# Side-chain choices in a minibinder for ribonuclease VapC

VapC is a bacterial ribonuclease that serves as the toxin of VapBC toxin–antitoxin systems. The site considered here comprised several helices and their adjoining loops, where hydrophobic side chains lay among charged ones. Every structure and every effect on binding described below was predicted by computation, not measured.

Target sequence: MTAWMLDTNIASHVIKGDRPEILKRLATLPMDEIVISSITEGELLYGLAKRGYPKALSERVRQFLLRVDVLPWDHDVTRTYGDLRAACEAKGTILAPLDMMIAAHAVATAATLVTRDKAFARISEPLKVDDWTGGRS

Starting sequence of the 93-residue minibinder: LSGMTKRELRDYYKERKEQLKYRLYKKPEFLEFFGMVAEDLKAEDPNSGNYLEFNRIYLQMKADHPNNKAETIAEIKELAKLIKKLEEQIAAE

This is the structural model for those sequences.
């Protein structure tokens, strides 16, 4: 089965509950196919640390992380990362370093990356992307 | 499963059974998370359009989501029977 990897921004919206259209799309999918990279986990935890670990938000992040499948970014991703980054640089496609790592993770695990960031769409093969917000703000 | 020895098949079923037990008893369900979010949104503003739409979708998900605990328990029990049968067959060799 194809996994659906949420990027950090989409994961943040899921945690906040501020975009019901994302929940609507999740409602059409098996819950055990929803994943995040450990890179996204790190970014969520950074967001808490930066804010001084506010109690309510920290508890909601903790409850999310207990339930979502967090995939480790490890040696199984490294070959994909090298190839993808080199291909992007050769084409002049620019991605922030952590976004490049997340994109490589989605490719290595054959997941579809859920994102609203158009930068990911420019990568194209082998990265599969889907925008659950339809590009609407 | 095709081509597995009895020992390989037993070990496969043991691993599958442990995965199901983990899912059933250790891993909290992702759907439950959305219930927590809905309660928090309600506490912030029970009349907000965001809460009303989020909660409507959540309640539909909950109504549509089958109760898989009973099915998972039944699968665990069936795997236990298959493992026992294979262990008896292996011991008779």
């Amino acid at each position: 089965m194809t996994a659906w990897m949420l990027d950090t921004n989409i994961a943040s919206h899921v945690i906040k509950g501020d975009r019901p259209e994302i929940l609507k799309r999740l409602a059409t999918l098996p819950m055990d196919e929803i994943v995040i990279s450990s890179i996204t986990e790190g970014e969520l935890l950074y967001g808490l640390a930066k804010r001084g670990y506010p109690k309510a938000l920290s508890e909601r992040v903790r409850q999310f992380l207990l339930r979502v499948d967090v995939l480790p970014w490890d040696h199984d991703v490294t070959r994909t990362y090298g190839d993808l980054r080199a291909a992007c640089e050769a084409k002049g496609t620019i991605l922030a370093p952590l976004d490049m790592m997340i994109a490589a993770h989605a490719v290595a695990t054959a997941a579809t990356l859920v994102t609203r960031d158009k930068a990911f769409a420019r990568i194209s093969e082998p990265l599969k992307v889907d925008d659950w917000t339809g590009g609407r703000s | 499963l095709s081509g597995m020895t009895k020992r390989e098949l037993r070990d496969y079923y043991k691993e599958r059974k442990e995965q199901l037990k983990y899912r059933l008893y250790k891993k909290p369900e992702f759907l439950e998370f959305f219930g927590m979010v809905a309660e928090d949104l309600k506490a912030e503003d029970p009349n907000s359009g965001n809460y009303l739409e989020f909660n409507r979708i959540y309640l539909q998900m909950k109504a549509d989501h089958p109760n898989n605990k009973a099915e998972t328990i039944a699968e665990i029990k069936e795997l236990a029977k298959l493992i026992k049968k294979l262990e008896e067959q292996i011991a008779a060799e």

Each step applied a set of binder mutations to the parent sequence, meaning the best design up to that point, and compared the variant with it.

## The hydrophobic centre and its polar rim

Step 1. Given E29L and F54Y, the binder was predicted to bind the target better. L29 kept the backbone hydrogen bond to target R67 and added packing against that residue, whose long aliphatic stem can suit a leucine. Y54 lay against target G17, P20 and L23, as F54 had, while binder F34 lost contact with target V14. Neither mutation could be credited alone, and both entered the parent sequence.

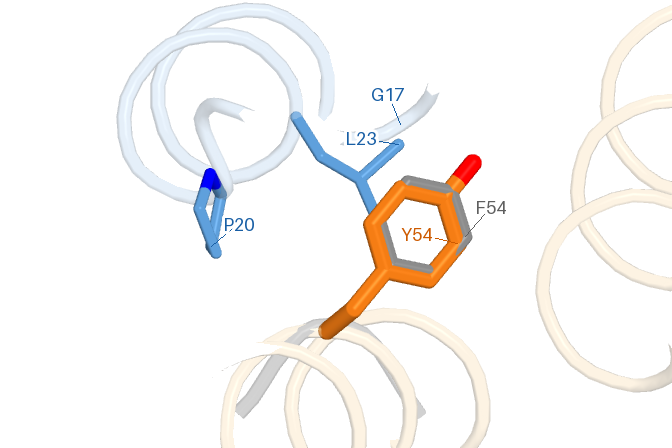
F54Y beside target G17, P20 and L23, with the old side chain in gray, the new one in orange and target residues in blue. These views use one predicted model apiece and draw its polar contacts as dashes; the text goes by what most predictions agree on, which may be fewer bonds.

Step 2. Following F33K and M36D, predicted binding was greatly reduced. F33 had nestled among target V14, I15, R60, Q63, F64 and R67, and M36 had rested on target Q63. The variant could not be placed reliably. Lysine was probably ill suited to a hydrophobic patch flanked by arginines, though the aspartate may have contributed. The parent sequence stood.

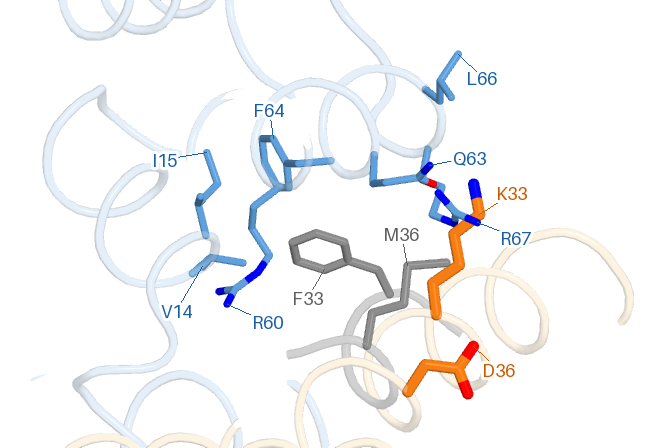
F33K and M36D laid onto the parent's pose, near target I15, R60, Q63, F64 and R67.

Step 3. When F33I and I57W were introduced, binding was expected to weaken sharply. No dependable complex emerged, and the pair was dropped. Isoleucine may have filled the space beside target F64 less well than an aromatic ring, and tryptophan may have crowded target P20, L23 and K24, where I57 had fitted.

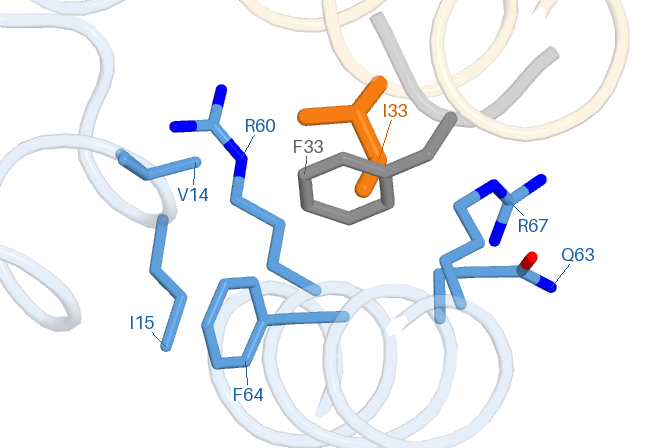
F33I with target V14, I15, R60, Q63, F64 and R67.

Step 4. With K26Q, E32Q and N50M, the binder was predicted to bind worse. The salt bridges from K26 to target D69 and from E32 to target R67 disappeared, and both glutamines hydrogen-bonded to R67 instead. M50 still touched target D18 and P20 but lacked the asparagine's hydrogen bond to the backbone of target G17. New contact between binder M61 and target L26 apparently did not offset these polar losses, and the mutations were discarded.

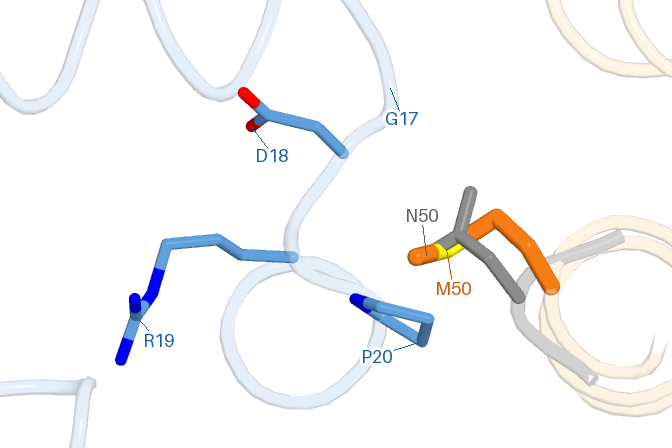
N50M beside target G17, D18, R19 and P20.

Step 5. Following Q19N and V37W, computed binding fell steeply, and the binder's position became uncertain. Q19 had only grazed target M1 and M31, whereas V37 had pressed against target R60. The bulk of tryptophan was therefore the likelier cause. Neither mutation was kept.

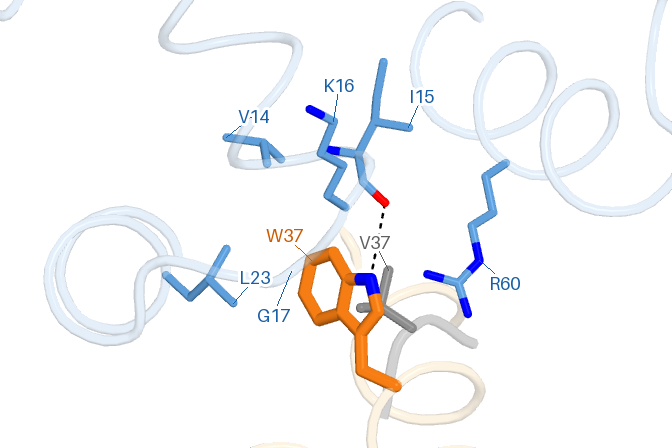
V37W with target V14, I15, K16, G17, L23 and R60.

Step 6. Once L29W and Y54S were introduced, modelled binding weakened greatly, with no well-defined complex. Serine presumably could not replace the ring that had covered target G17, P20 and L23, and tryptophan may have been awkward beside target R67. The parent sequence was retained.

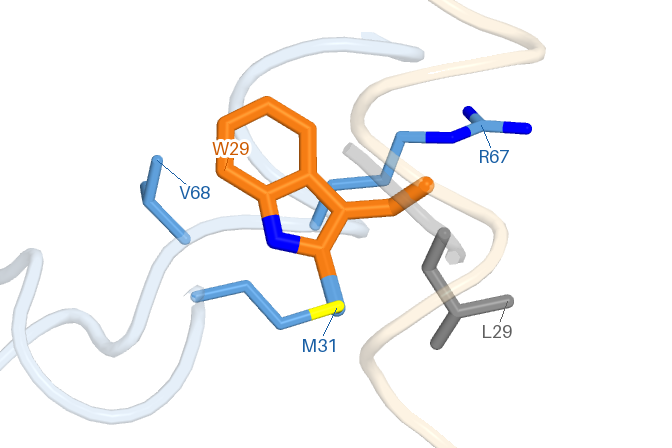
L29W near target M31, R67 and V68.

Step 7. Given F34I and M36L, the binder was expected to bind less well. I34 reached target L23 but, unlike F34, not L26, while L36 preserved the contact with target Q63. Binder F30 traded target R67 for L26, and binder L29 lost its backbone hydrogen bond to R67. These changes suggested a less favorable seating of the first helix, and the variant was set aside.

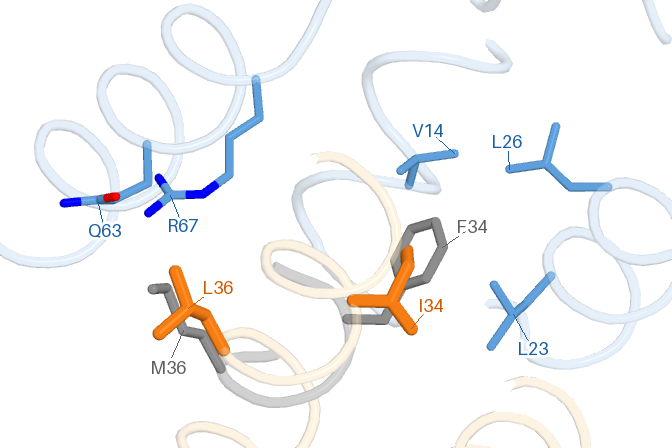
F34I and M36L with target V14, L23, L26, Q63 and R67.

Step 8. Following F34V and Y54W, predicted binding was essentially unaltered. V34 also fell short of target L26, and the same contacts with target R67 were lost as in step 7. However, W54 kept the tyrosine's partners and reached target V14, as did binder F30, while binder K26 gained packing against target D69. The larger ring may have compensated for the smaller side chain. With no clear gain, the parent sequence stayed.

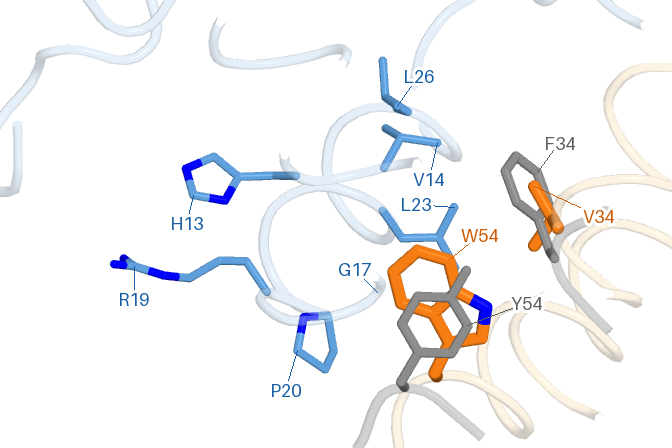
Y54W and F34V among target V14, G17, P20, L23 and L26.

Step 9. When V37D and D40Q were introduced, binding was predicted to weaken severely. Both original residues had lain against target R60, with D40 forming a salt bridge to it. The variant had no reliable placement and was rejected. Moving the negative charge to position 37 plausibly put a carboxylate in a sheltered spot while removing a useful ion pair.

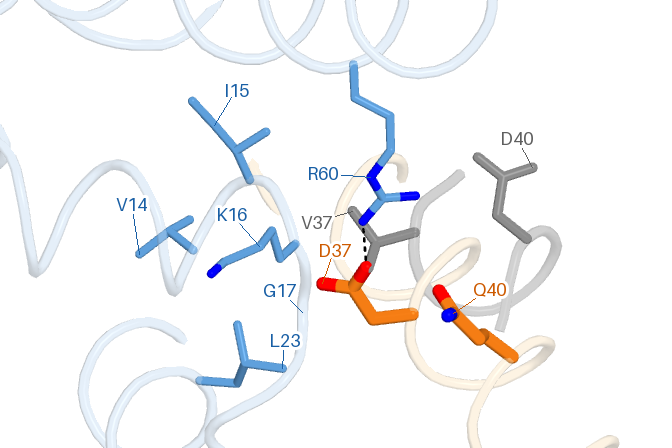
V37D and D40Q with target R60, V14, I15, K16, G17 and L23.

Step 10. Carrying F33L and Q89E, the binder was predicted to bind worse. L33 retained target Q63, F64 and R67 but no longer reached V14, I15 or R60. Binder position 89 made no lasting target contact in either form, so the smaller side chain at 33 was the probable cause. Both mutations were dropped.

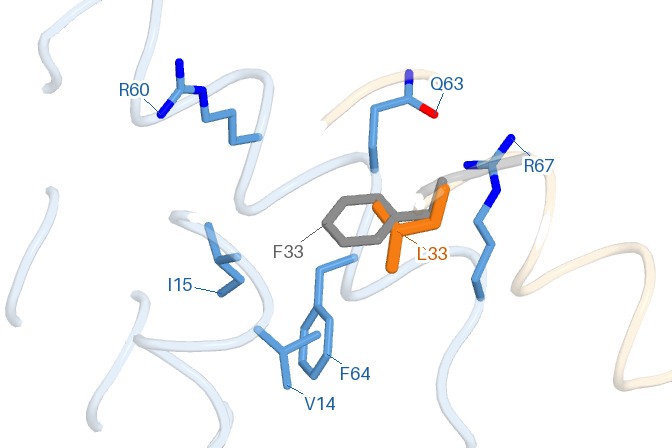
F33L among target V14, I15, R60, Q63, F64 and R67.

## The acidic edge and the loop at the opposite end

Step 11. Following Y22S and K26D, computed binding was reduced. Y22 had leaned on target D32 and E33, whereas serine made no persistent contact. D26 lost the lysine's salt bridge to target D69 and merely brushed target M31. A carboxylate was probably unwelcome along this acidic edge, and the parent sequence was kept.

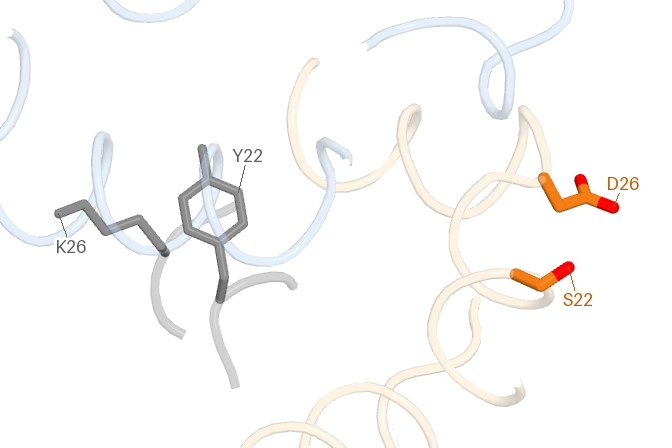
Y22S and K26D with the old binder laid onto the new pose, and no target residue near enough to be drawn.

Step 12. With Y54W and Y58V introduced, binding was expected to stay about the same. W54 again reached target V14, and binder position 58 only skimmed target L23 before and after. Binder Y22 gained a hydrogen bond to target D69, while binder N50 lost its bond to target G17. Gains and losses seemed to balance, and the variant was not adopted.

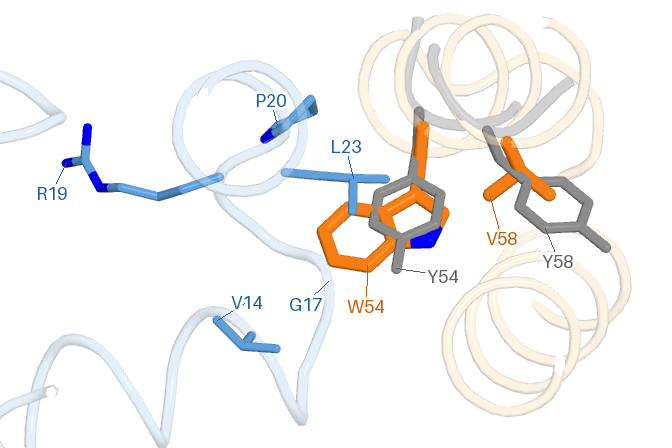
Y54W and Y58V near target V14, G17, R19, P20 and L23.

Step 13. Given L29Y, V37D and N50H, the binder was predicted to bind far worse. The replaced residues had engaged target R67, R60 and the loop around G17, respectively, but the new complex was too uncertain to interpret. V37D, shared with step 9, was a reasonable suspect, although neither step isolated it. Nothing was carried forward.

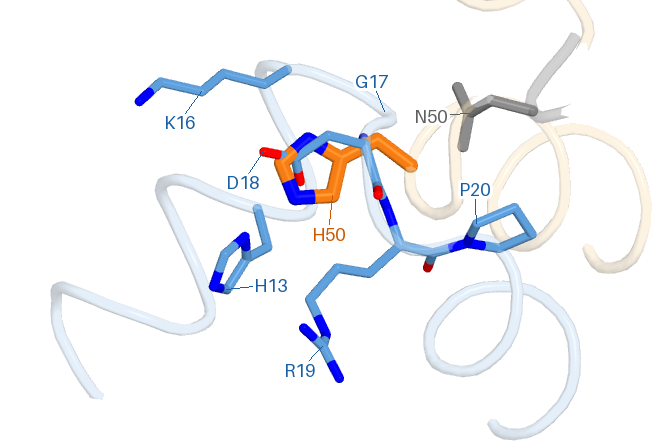
N50H laid onto the parent's pose, beside target K16, G17, D18, R19 and P20.

Step 14. Following E15P, K27E and E53S, predicted binding was greatly enhanced. P15 gave up the glutamate's contacts with target M1, and S53 touched target P20 as E53 had. Whereas K27 had scarcely reached target P30, E27 lay against target M31 and hydrogen-bonded to its backbone, despite the nearby negative charge of target D32. Binder Q19 gained a hydrogen bond to D32, and binder Y22 both packed against and hydrogen-bonded to target D69. Closer seating of the first helix along this edge could explain the gain, though no single mutation could be credited. All three joined the parent sequence.

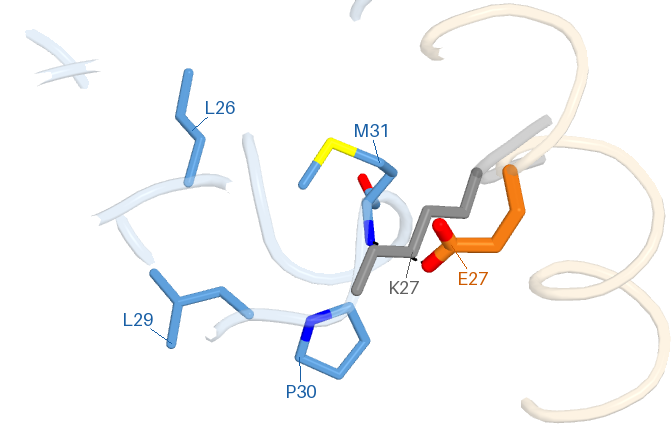
K27E beside target L26, L29, P30 and M31.

Step 15. When R23N, E27W and L29Y were introduced, modelled binding weakened sharply. N23 hydrogen-bonded to the target backbone but lacked the arginine's salt bridges to target D32 and E33. W27 touched target M31 without the glutamate's hydrogen bond, while Y29 preserved the contacts with target R67. Binder Y54 regained target P20, but binder F33 and F34 lost target I15 and M31, respectively. The missing polar interactions probably mattered, and the variant was discarded.

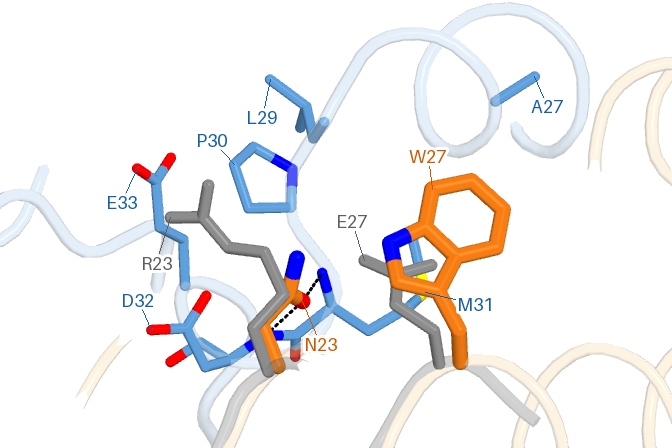
R23N and E27W with target P30, M31, D32 and E33.

## The contact faces of both helices

Step 16. With F33I and L41H, the binder was expected to bind much less well. No trustworthy arrangement of the complex was found, and the parent sequence stood. L41 had made only glancing contact with target K16 and G17, so losing the well-surrounded F33 ring was the likelier explanation, in keeping with the other substitutions at that position.

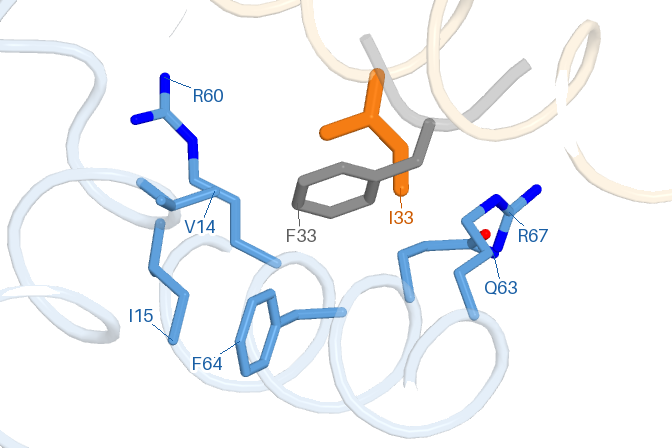
F33I near target V14, I15, R60, Q63, F64 and R67.

Step 17. Following Y22V, K26D and I57L, predicted binding was reduced. V22 and D26 hardly reached target D32, and the tyrosine's hydrogen bond and lysine's salt bridge to target D69 were gone, as was the lysine's bond to the backbone of target R67. Binder F33 also lost target I15, and binder V37 lost target R60. Because L57 still met target P20, L23 and K24, the mutations at the acidic edge seemed more likely responsible. None of the three was retained.

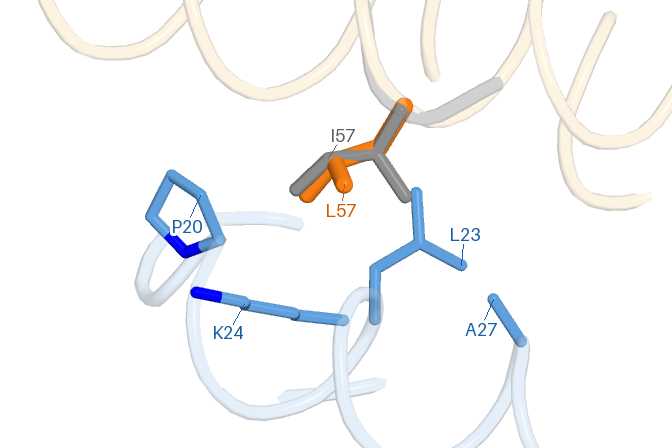
I57L beside target P20, L23, K24 and A27.

## The interface as a whole

The best design was that of step 14, which carried E15P, K27E, E29L, E53S and F54Y. Its complex was modelled with confidence, and it was predicted to bind far better than the starting design.

Final sequence: LSGMTKRELRDYYKPRKEQLKYRLYKEPLFLEFFGMVAEDLKAEDPNSGNYLSYNRIYLQMKADHPNNKAETIAEIKELAKLIKKLEEQIAAE

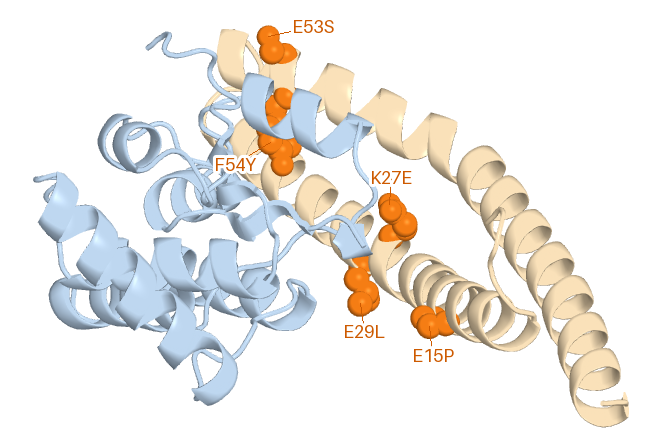
The final complex, with the target in pale blue, the binder in pale orange and side chains that differ from the start as orange spheres.

At the centre, the predictions favored phenylalanine at binder position 33, against target I15, F64 and their neighbors; every variant with lysine, isoleucine or leucine there fared worse. Binder F30, F34, I57 and M61 extended this hydrophobic face. Position 54 suited an aromatic ring over target L23, and a smaller residue at binder position 34 was tolerated only alongside W54. Compact nonpolar residues, leucine and valine, were favored at binder positions 29 and 37.

Around the rim, the predictions favored complementary charges: binder R23 and K26 facing target D32, E33 and D69, and binder E32 and D40 facing target R67 and R60. Binder Y22 added packing and a hydrogen bond at the acidic edge, while binder E27 and N50 bonded to the target backbone. Although the mutations were always assessed in groups, the predictions argued against losing the rings at binder positions 22, 33 and 54, placing aspartate at 26 or 37, putting bulky aromatics at 29 or 37, and neutralizing the rim's salt bridges.